User: How can a small helical binder grip a site that mixes greasy methionine, isoleucine and aromatic side chains with charged groups and exposed backbone? The target is a CENP-V/GFA domain-containing protein from Hyphomonadaceae.

Target sequence: MADSVHGQCLCGSVAFELSNKIQHVDACHCKMCQHWAGGAFIGVSATDADITFKADSTLTWYNSSAWARRGFCSKCGSSLFYKLINKTDYWAISSGALTLPEGIEMEKEIFVDEKPGYYAFAGDHPRLTREETMAMIKASVEGQS

Starting minibinder: GHHHLSEEEIEQAKEYMELIQKMFKKMEKYKKKLEEGDEDSEDNEKLKKKLQQIEEAMAFLQGFDPDLLKRYRELLKQQ

Backbone model:
Amino acid sequence: MADSVHGQCLCGSVAFELSNKIQHVDACHCKMCQHWAGGAFIGVSATDADITFKADSTLTWYNSSAWARRGFCSKCGSSLFYKLINKTDYWAISSGALTLPEGIEMEKEIFVDEKPGYYAFAGDHPRLTREETMAMIKASVEGQS
Amino acid sequence: GHHHLSEEEIEQAKEYMELIQKMFKKMEKYKKKLEEGDEDSEDNEKLKKKLQQIEEAMAFLQGFDPDLLKRYRELLKQQ
Repeated sequence: MADSVHGQCLCGSVAFELSNKIQHVDACHCKMCQHWAGGAFIGVSATDADITFKADSTLTWYNSSAWARRGFCSKCGSSLFYKLINKTDYWAISSGALTLPEGIEMEKEIFVDEKPGYYAFAGDHPRLTREETMAMIKASVEGQS
Repeated sequence: GHHHLSEEEIEQAKEYMELIQKMFKKMEKYKKKLEEGDEDSEDNEKLKKKLQQIEEAMAFLQGFDPDLLKRYRELLKQQ
């Protein structure tokens, strides 16, 4: 039986649990993620049903685009969430905020052509440029007739 | 404000705008079919998966500059 995964900001004022089975993380290297997170935003995907908040009094949202907002703790500044809005059910949750089980692997990296040259992640997983990421988006839309 | 966009920026904004519009159209289409269909059918389970795939693809737009898209929309209004 899998237990839920605990998550929190650095100070603990934002605290939550994830009930979904977590096996992978993804890394986004785009300029906006670097600006917001100080490097790659490494996250776990979830839906609304997967997340249960225990404490959220300091959870604060920045509307980063017409389709998404970024959640952080106003007390300690932890970057926690990238959340789609407008009836779209998707969360990306900072992996660093989670007490992850062992064996978690990187599934993919996106926007690797925007990654700075002074670091690289280990592993043998897909590394997608902006162009390749756009091709995946296009395929998801055009392959669904 | 900023009214100059390079040719490369315009092309990128065009492409992203078109993909976003197609994604929203597909999402609305699938949501309507799910509201009208049998909630327990295999067809509805297939639609739920397709909708989830588009929503996950929307997350990849993290790398698209929303200010660039906004400026491109302003450019189109001037035409």

Expert: It has to cover the nonpolar patches without crowding them or stranding polar groups. The starting binder sets its first two helices against the target's Met134, Ile137 and Val141, and also reaches the target's Trp67, Tyr90 and Cys28. All structures and binding effects here are computed, not measured.

User: Taking that as the template, what does E15H/K22E/G63E do? Glu15 touches the target's Met134, Lys22 its Val141 and Glu142, and the Gly63 backbone hydrogen-bonds to its Arg130.

Expert: Predicted affinity is lower, with no reliable pose. Binder Glu22 may repel the target's Glu142, but the substitutions cannot be judged separately.

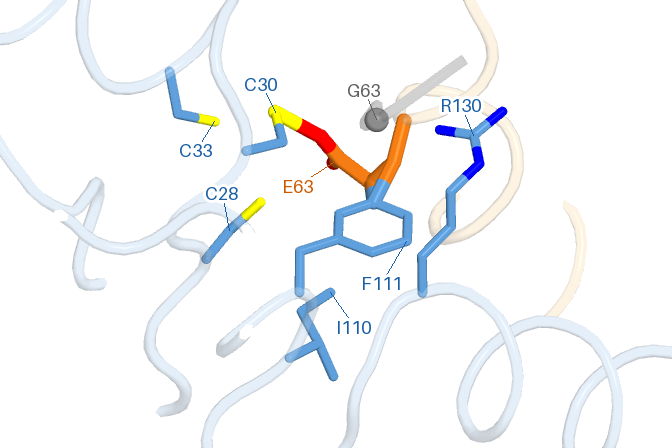
G63E near target Cys28, Cys33 and Arg130, with the old side chain gray, the new one orange and target residues blue. Each close-up shows one of several predicted models, with close polar atoms joined by dashes; the text follows the consensus of the predictions, so the two can differ.

User: What about L19W? Leu19, in the first helix, lies against the target's Lys138.

Expert: That is a large predicted loss, and the binder's placement becomes uncertain. The indole ring is probably too bulky to sit between the helices.

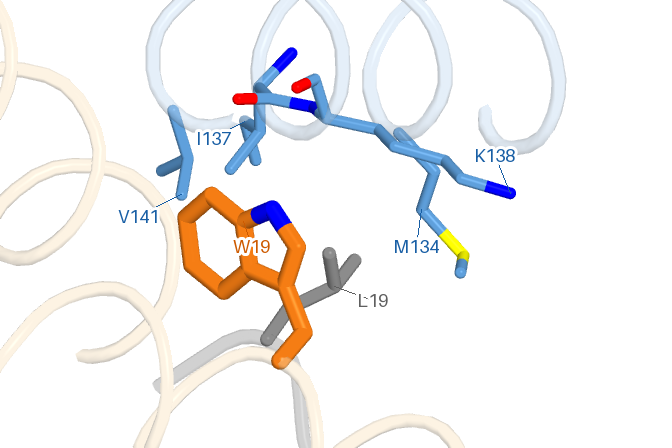
L19W laid onto the earlier pose, beside target Met134, Ile137, Lys138 and Val141.

User: And E15M/L19I/K22N, at those same first-helix contacts?

Expert: It scores about level, so the template stays. Met15 still touches the target's Met134, while Ile19 and Asn22 only graze the target helix. The salt bridge from binder position 22 seems dispensable.

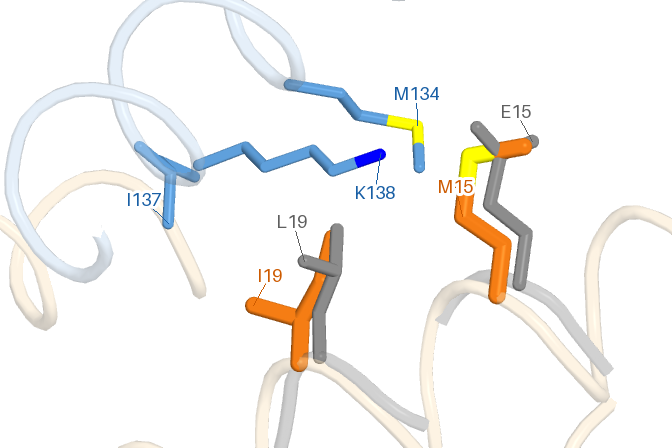
L19I and E15M beside target Met134, Ile137 and Lys138.

User: In the second helix, how does Q53L/E55I/L61Y fare? Gln53 hydrogen-bonds to the target's Gln144, Glu55 brushes its Asp89, and Leu61 meets its Trp67.

Expert: It comes out far behind in the prediction, without a dependable pose. Leucine cannot make the glutamine's hydrogen bond, and tyrosine may crowd the interface.

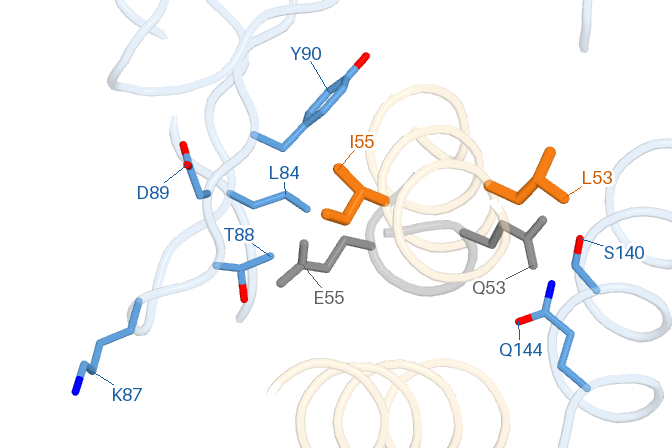
E55I and Q53L near target Asp89, Tyr90 and Gln144.

User: What of K22L/F24Q/Q62R? Lys22 has its salt bridge, Phe24 has no lasting contact, and Gln62 rests on the target's Cys28, Cys33 and Tyr82.

Expert: A predicted gain makes this the new template. Leu22 lies on the target's Val141, and Gln24 stays free. Arg62 keeps the glutamine's contacts and adds a backbone hydrogen bond with the target's Tyr82, while binder Glu55 settles against target Asp89. Nonpolar packing and the added bond may both help.

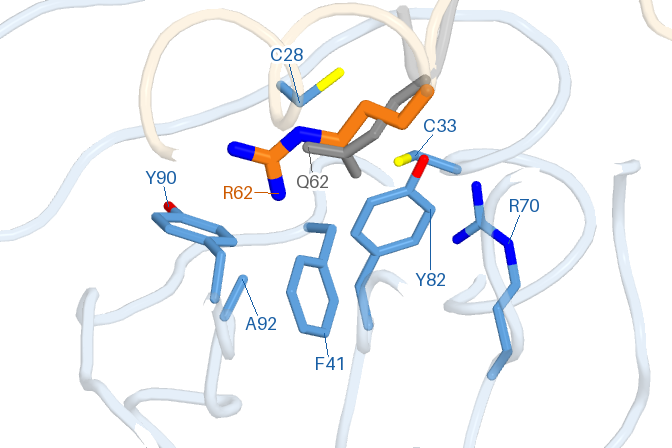
Q62R among target Cys28, Cys33, Tyr82 and Tyr90.

User: From there, L19K/L61I/R62S? Leu19 now touches the target's Met134, Ile137 and Lys138, Leu61 its Trp67, and Arg62 its cysteines and Tyr82.

Expert: Predicted affinity is much lower, and no trustworthy pose emerges. Serine lacks arginine's reach, and Lys19 would put a positive charge near the target's Lys138; either could matter.

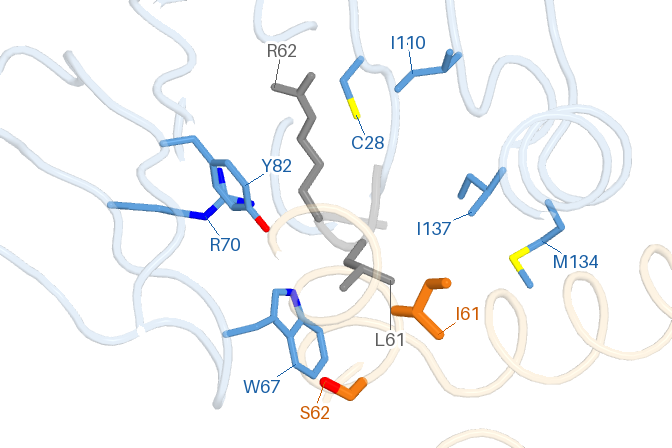
R62S and L61I laid onto the earlier pose, near target Cys28, Trp67 and Tyr82.

User: How about L19Y/I54L/E55I? Besides Leu19's contacts, Ile54 touches the target's Gln144, and Glu55 lies along its Thr88 and Asp89, bonding to the Asp89 backbone.

Expert: This scores below the template. Tyr19 keeps the leucine's partners, Leu54 loses contact, and Ile55 shifts to the target's Thr47 and Tyr90. Losing that backbone bond, and binder Glu15's salt bridge to target Lys138, may explain it.

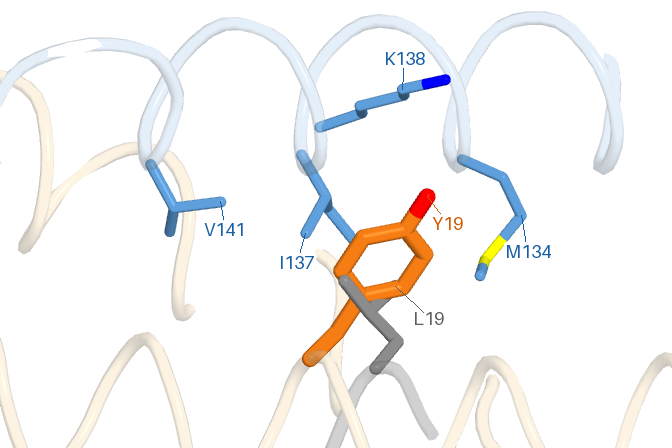
L19Y beside target Met134, Ile137, Lys138 and Val141.

User: And M23A/I54V/L61M? Met23 covers the target's Ile137 and Val141, Ile54 meets its Gln144, and Leu61 its Trp67.

Expert: The trio is predicted to be advantageous and becomes the template. Ala23 keeps the target's Val141, Val54 makes only glancing contact, and Met61 moves onto the target's Ile137. Binder Met58 now reaches target Trp67 and Leu84. Smaller and more flexible side chains may permit repacking that outweighs several lost hydrogen bonds.

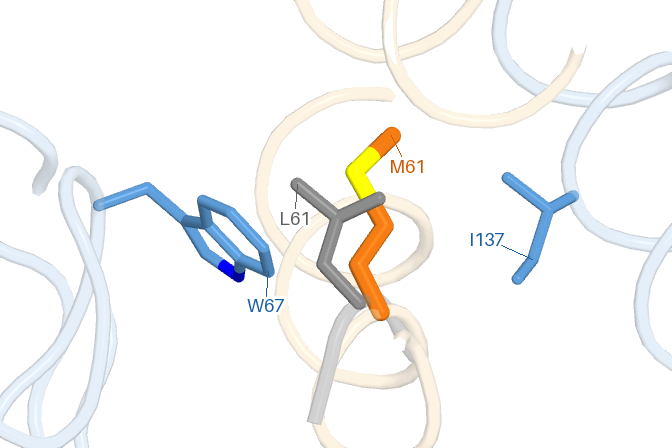
L61M with target Trp67 and Ile137.

User: What happens with E15F/V54D/F60L? Glu15 touches the target's Met134, Val54 grazes its Ser140 and Val141, and Phe60 contacts its Lys108, Ile110, Met136 and Ile137.

Expert: The prediction shows a large loss. Phe15 lies on the target's Met134 and Lys138, Asp54 bonds to its Ser140, and Leu60 trades its Lys108 for Thr133. Binder Met58 loses its new contacts. Partly burying an aspartate could be costly, though nothing is isolated here.

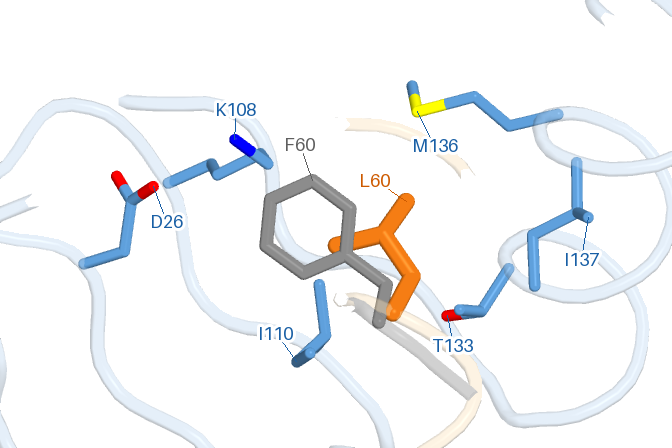
F60L among target Lys108, Ile110, Thr133, Met136 and Ile137.

User: And F60L alone, in that same pocket?

Expert: It comes out ahead in the prediction and is carried forward. Leu60 nestles among the target's Ile110, Thr133, Met136 and Ile137, which apparently suit a compact aliphatic group better than a ring. The previous step's loss therefore probably involves Phe15, Asp54 or both.

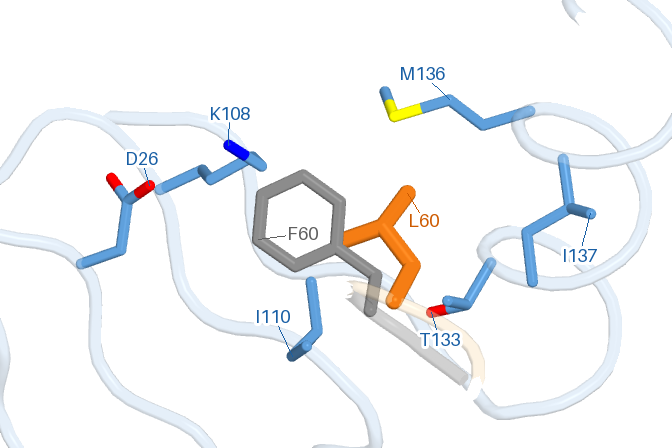
F60L alone, with target Ile110, Thr133, Met136 and Ile137.

User: What about K26L/A59M/G63F? Lys26 bonds to the backbone of the target's Val141 and Gln144, Ala59 faces its Tyr90, and Gly63 bonds to its Arg130.

Expert: This is predicted to be very damaging. Leu26 touches the target's Gln144, Met59 its Tyr90, and Phe63 its Cys28, Cys33, Ile110 and Phe111. The hydrogen bonds from binder positions 26, 55 and 63 vanish, suggesting that added bulk displaces the binder.

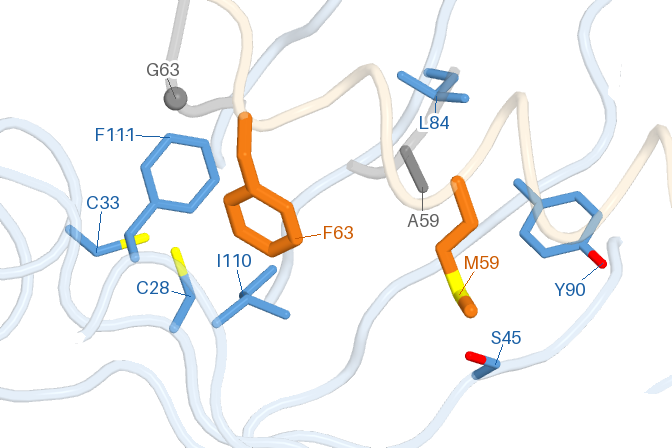
G63F and A59M near target Cys28, Cys33, Tyr90 and Phe111.

User: How does E15L/E55D/P66K do? Glu15 pairs with the target's Lys138, Glu55 bonds to its Asp89 backbone, and Pro66, in the third helix, touches its Met32 and Ser65.

Expert: It scores far below the template, although Lys66 bonds to the target's Tyr62 and Ser64. Leu15 cannot form the salt bridge, and the shorter Asp55 retains only target Thr88. Binder Phe64 also leaves target Met134 and Ile137, so the cost may be shared.

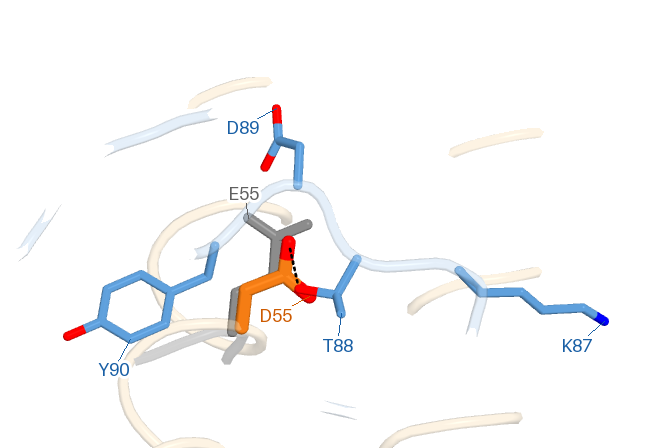
E55D beside target Thr88, Asp89 and Tyr90.

User: And D43E? Asp43, in the second helix, has no persistent target contact.

Expert: It is predicted to be tolerated, without gain, and is not kept. Glu43 preserves the charge and likewise stays clear of the target.

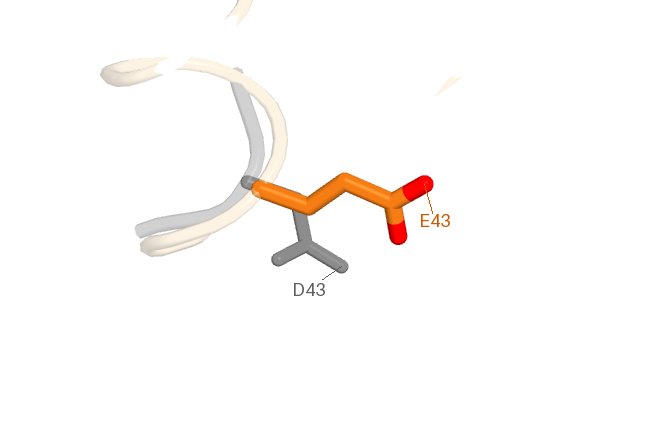
D43E, with no target residue close enough to draw.

User: What of K26E/Y30T/M61A? Lys26 bonds to target backbone, Tyr30 skims the target's Gln144 and Ser145, and Met61 touches its Ile137.

Expert: Predicted affinity is essentially unchanged, and the template stands. Glu26 still touches the target's Val141, Thr30 loses contact, and Ala61 meets its Trp67. Binder Lys50 picks up bonds to the target's Ser140 and Val141 backbone, perhaps replacing those of Lys26.

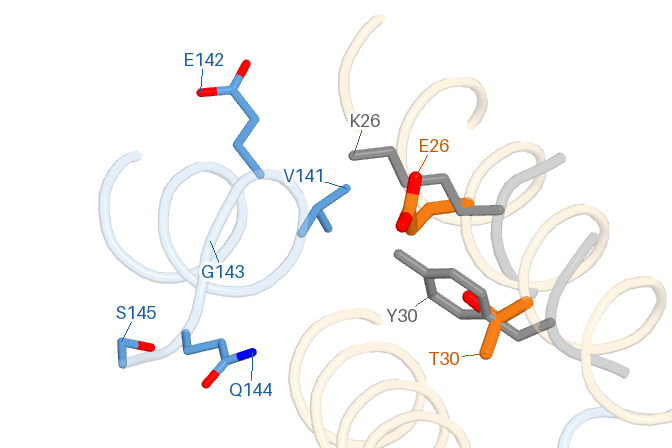
K26E and Y30T near target Val141, Glu142, Gln144 and Ser145.

User: How about L19Y/I20G/Y30L? Leu19 now touches the target's Lys138 and Glu142, Ile20 its Trp67, and Tyr30 only skims its tail.

Expert: Here the predicted loss is large. Tyr19 lies on the target's Met134 and Lys138, Gly20 and Leu30 make no stable contact, and binder Glu15 loses its salt bridge. Glycine gives up the tryptophan contact and may weaken the helix.

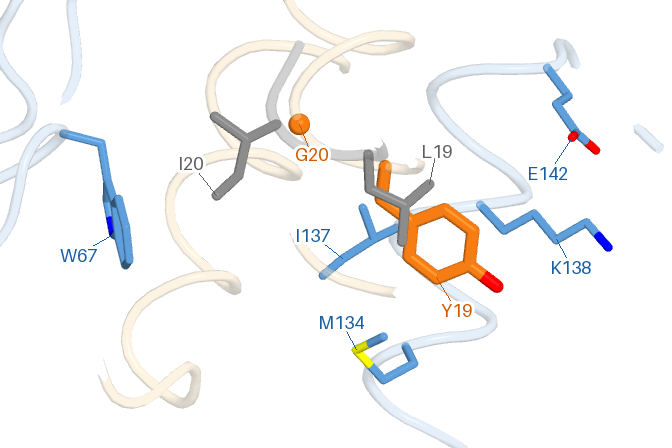
L19Y and I20G near target Trp67, Met134 and Lys138.

User: And K50S/Q53Y/E55N? Lys50 brushes the target's tail, Gln53 bonds to its Gln144, and Glu55 to its Asp89 backbone.

Expert: The variant falls behind in the prediction. Ser50 loses contact, Tyr53 just reaches the target's Ser140, and Asn55 keeps only its Thr88. The missing hydrogen bonds are a plausible cause.

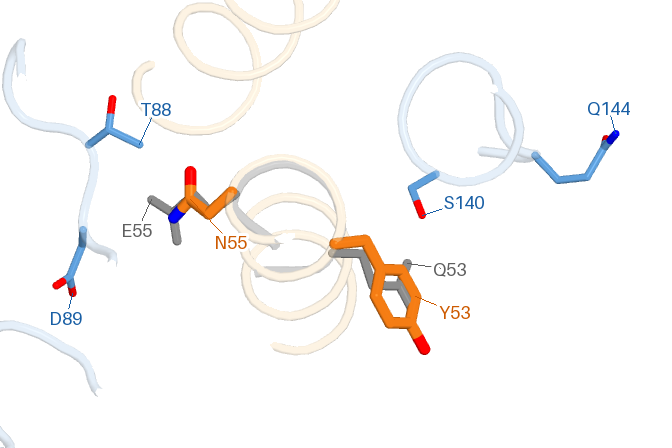
E55N and Q53Y near target Thr88, Asp89, Ser140 and Gln144.

User: What does Q24N/A59F/L69F do? Gln24 grazes the target's Asn86, Ala59 meets its Tyr90, and Leu69 its Trp67.

Expert: Predicted affinity drops sharply. Asn24 bonds to the target's Asn86, Phe59 touches its Tyr90 and Ala92, and Phe69 its Ala66 and Trp67. Binder Glu55 again loses its backbone bond, as with Met59, hinting that position 59 has little room.

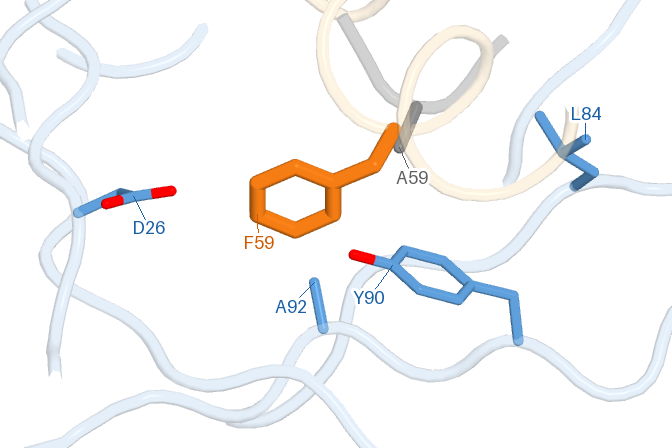
A59F among target Leu84, Tyr90 and Ala92.

User: What about L60D/M61N/D65G? Leu60 fills its pocket, Met61 touches the target's Ile137, and Asp65, in a loop, brushes its Met32.

Expert: It scores far lower, with no credible pose. Moving charged and polar groups out of water onto a nonpolar patch is probably expensive.

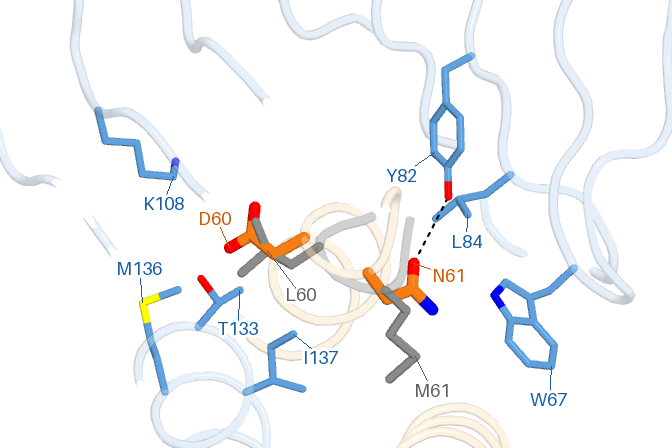
L60D and M61N near target Trp67, Thr133, Met136 and Ile137.

User: And M61A by itself, replacing the methionine against the target's Ile137?

Expert: That gives a predicted loss. Ala61 hardly reaches the target's Trp67, Tyr82 and Ile137, and binder Met58 leaves target Leu84. Alanine probably underfills the space; the accompanying substitutions may have compensated in the earlier step.

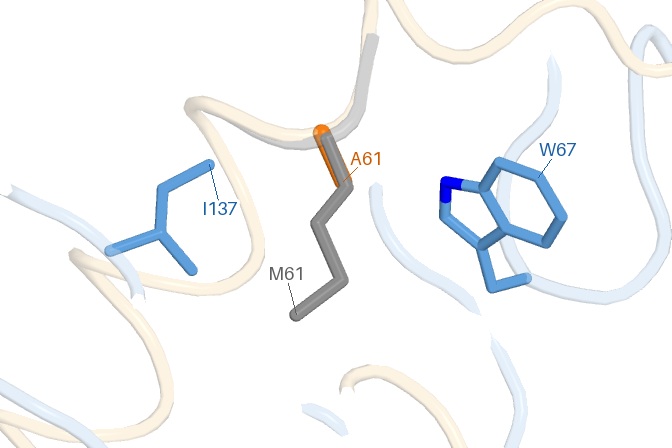
M61A with target Trp67 and Ile137.

User: Which design is best overall, and what does this target want?

Expert: The template carrying K22L/M23A/F24Q/I54V/F60L/L61M/Q62R scores far above the start, with a confidently predicted interface.

Final sequence: GHHHLSEEEIEQAKEYMELIQLAQKKMEKYKKKLEEGDEDSEDNEKLKKKLQQVEEAMALMRGFDPDLLKRYRELLKQQ

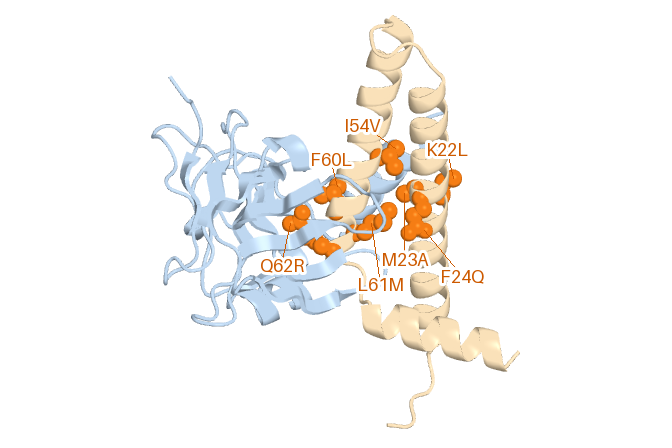
The final complex, target pale blue and binder pale orange, with side chains that differ from the start as orange spheres.

The predictions favor an aliphatic core: binder Leu60 in the pocket formed by target Ile110, Thr133, Met136 and Ile137, Met61 on target Ile137, and Leu19 along the target helix. Single substitutions support these three.

Evidence elsewhere comes from grouped changes. It favors binder Leu22 and Ala23 on target Val141, Ile20 and Met58 on target Trp67, and a long Arg62 reaching the target's cysteines and Tyr90. Around the rim, it favors keeping binder Glu15, Gln53 and Glu55 for their polar links to target Lys138, Gln144 and the Asp89 backbone.

The predictions argue against large rings at binder position 19 and, less firmly, against bulk at 59 and 63, glycine at 20, and polar groups at 60 and 61.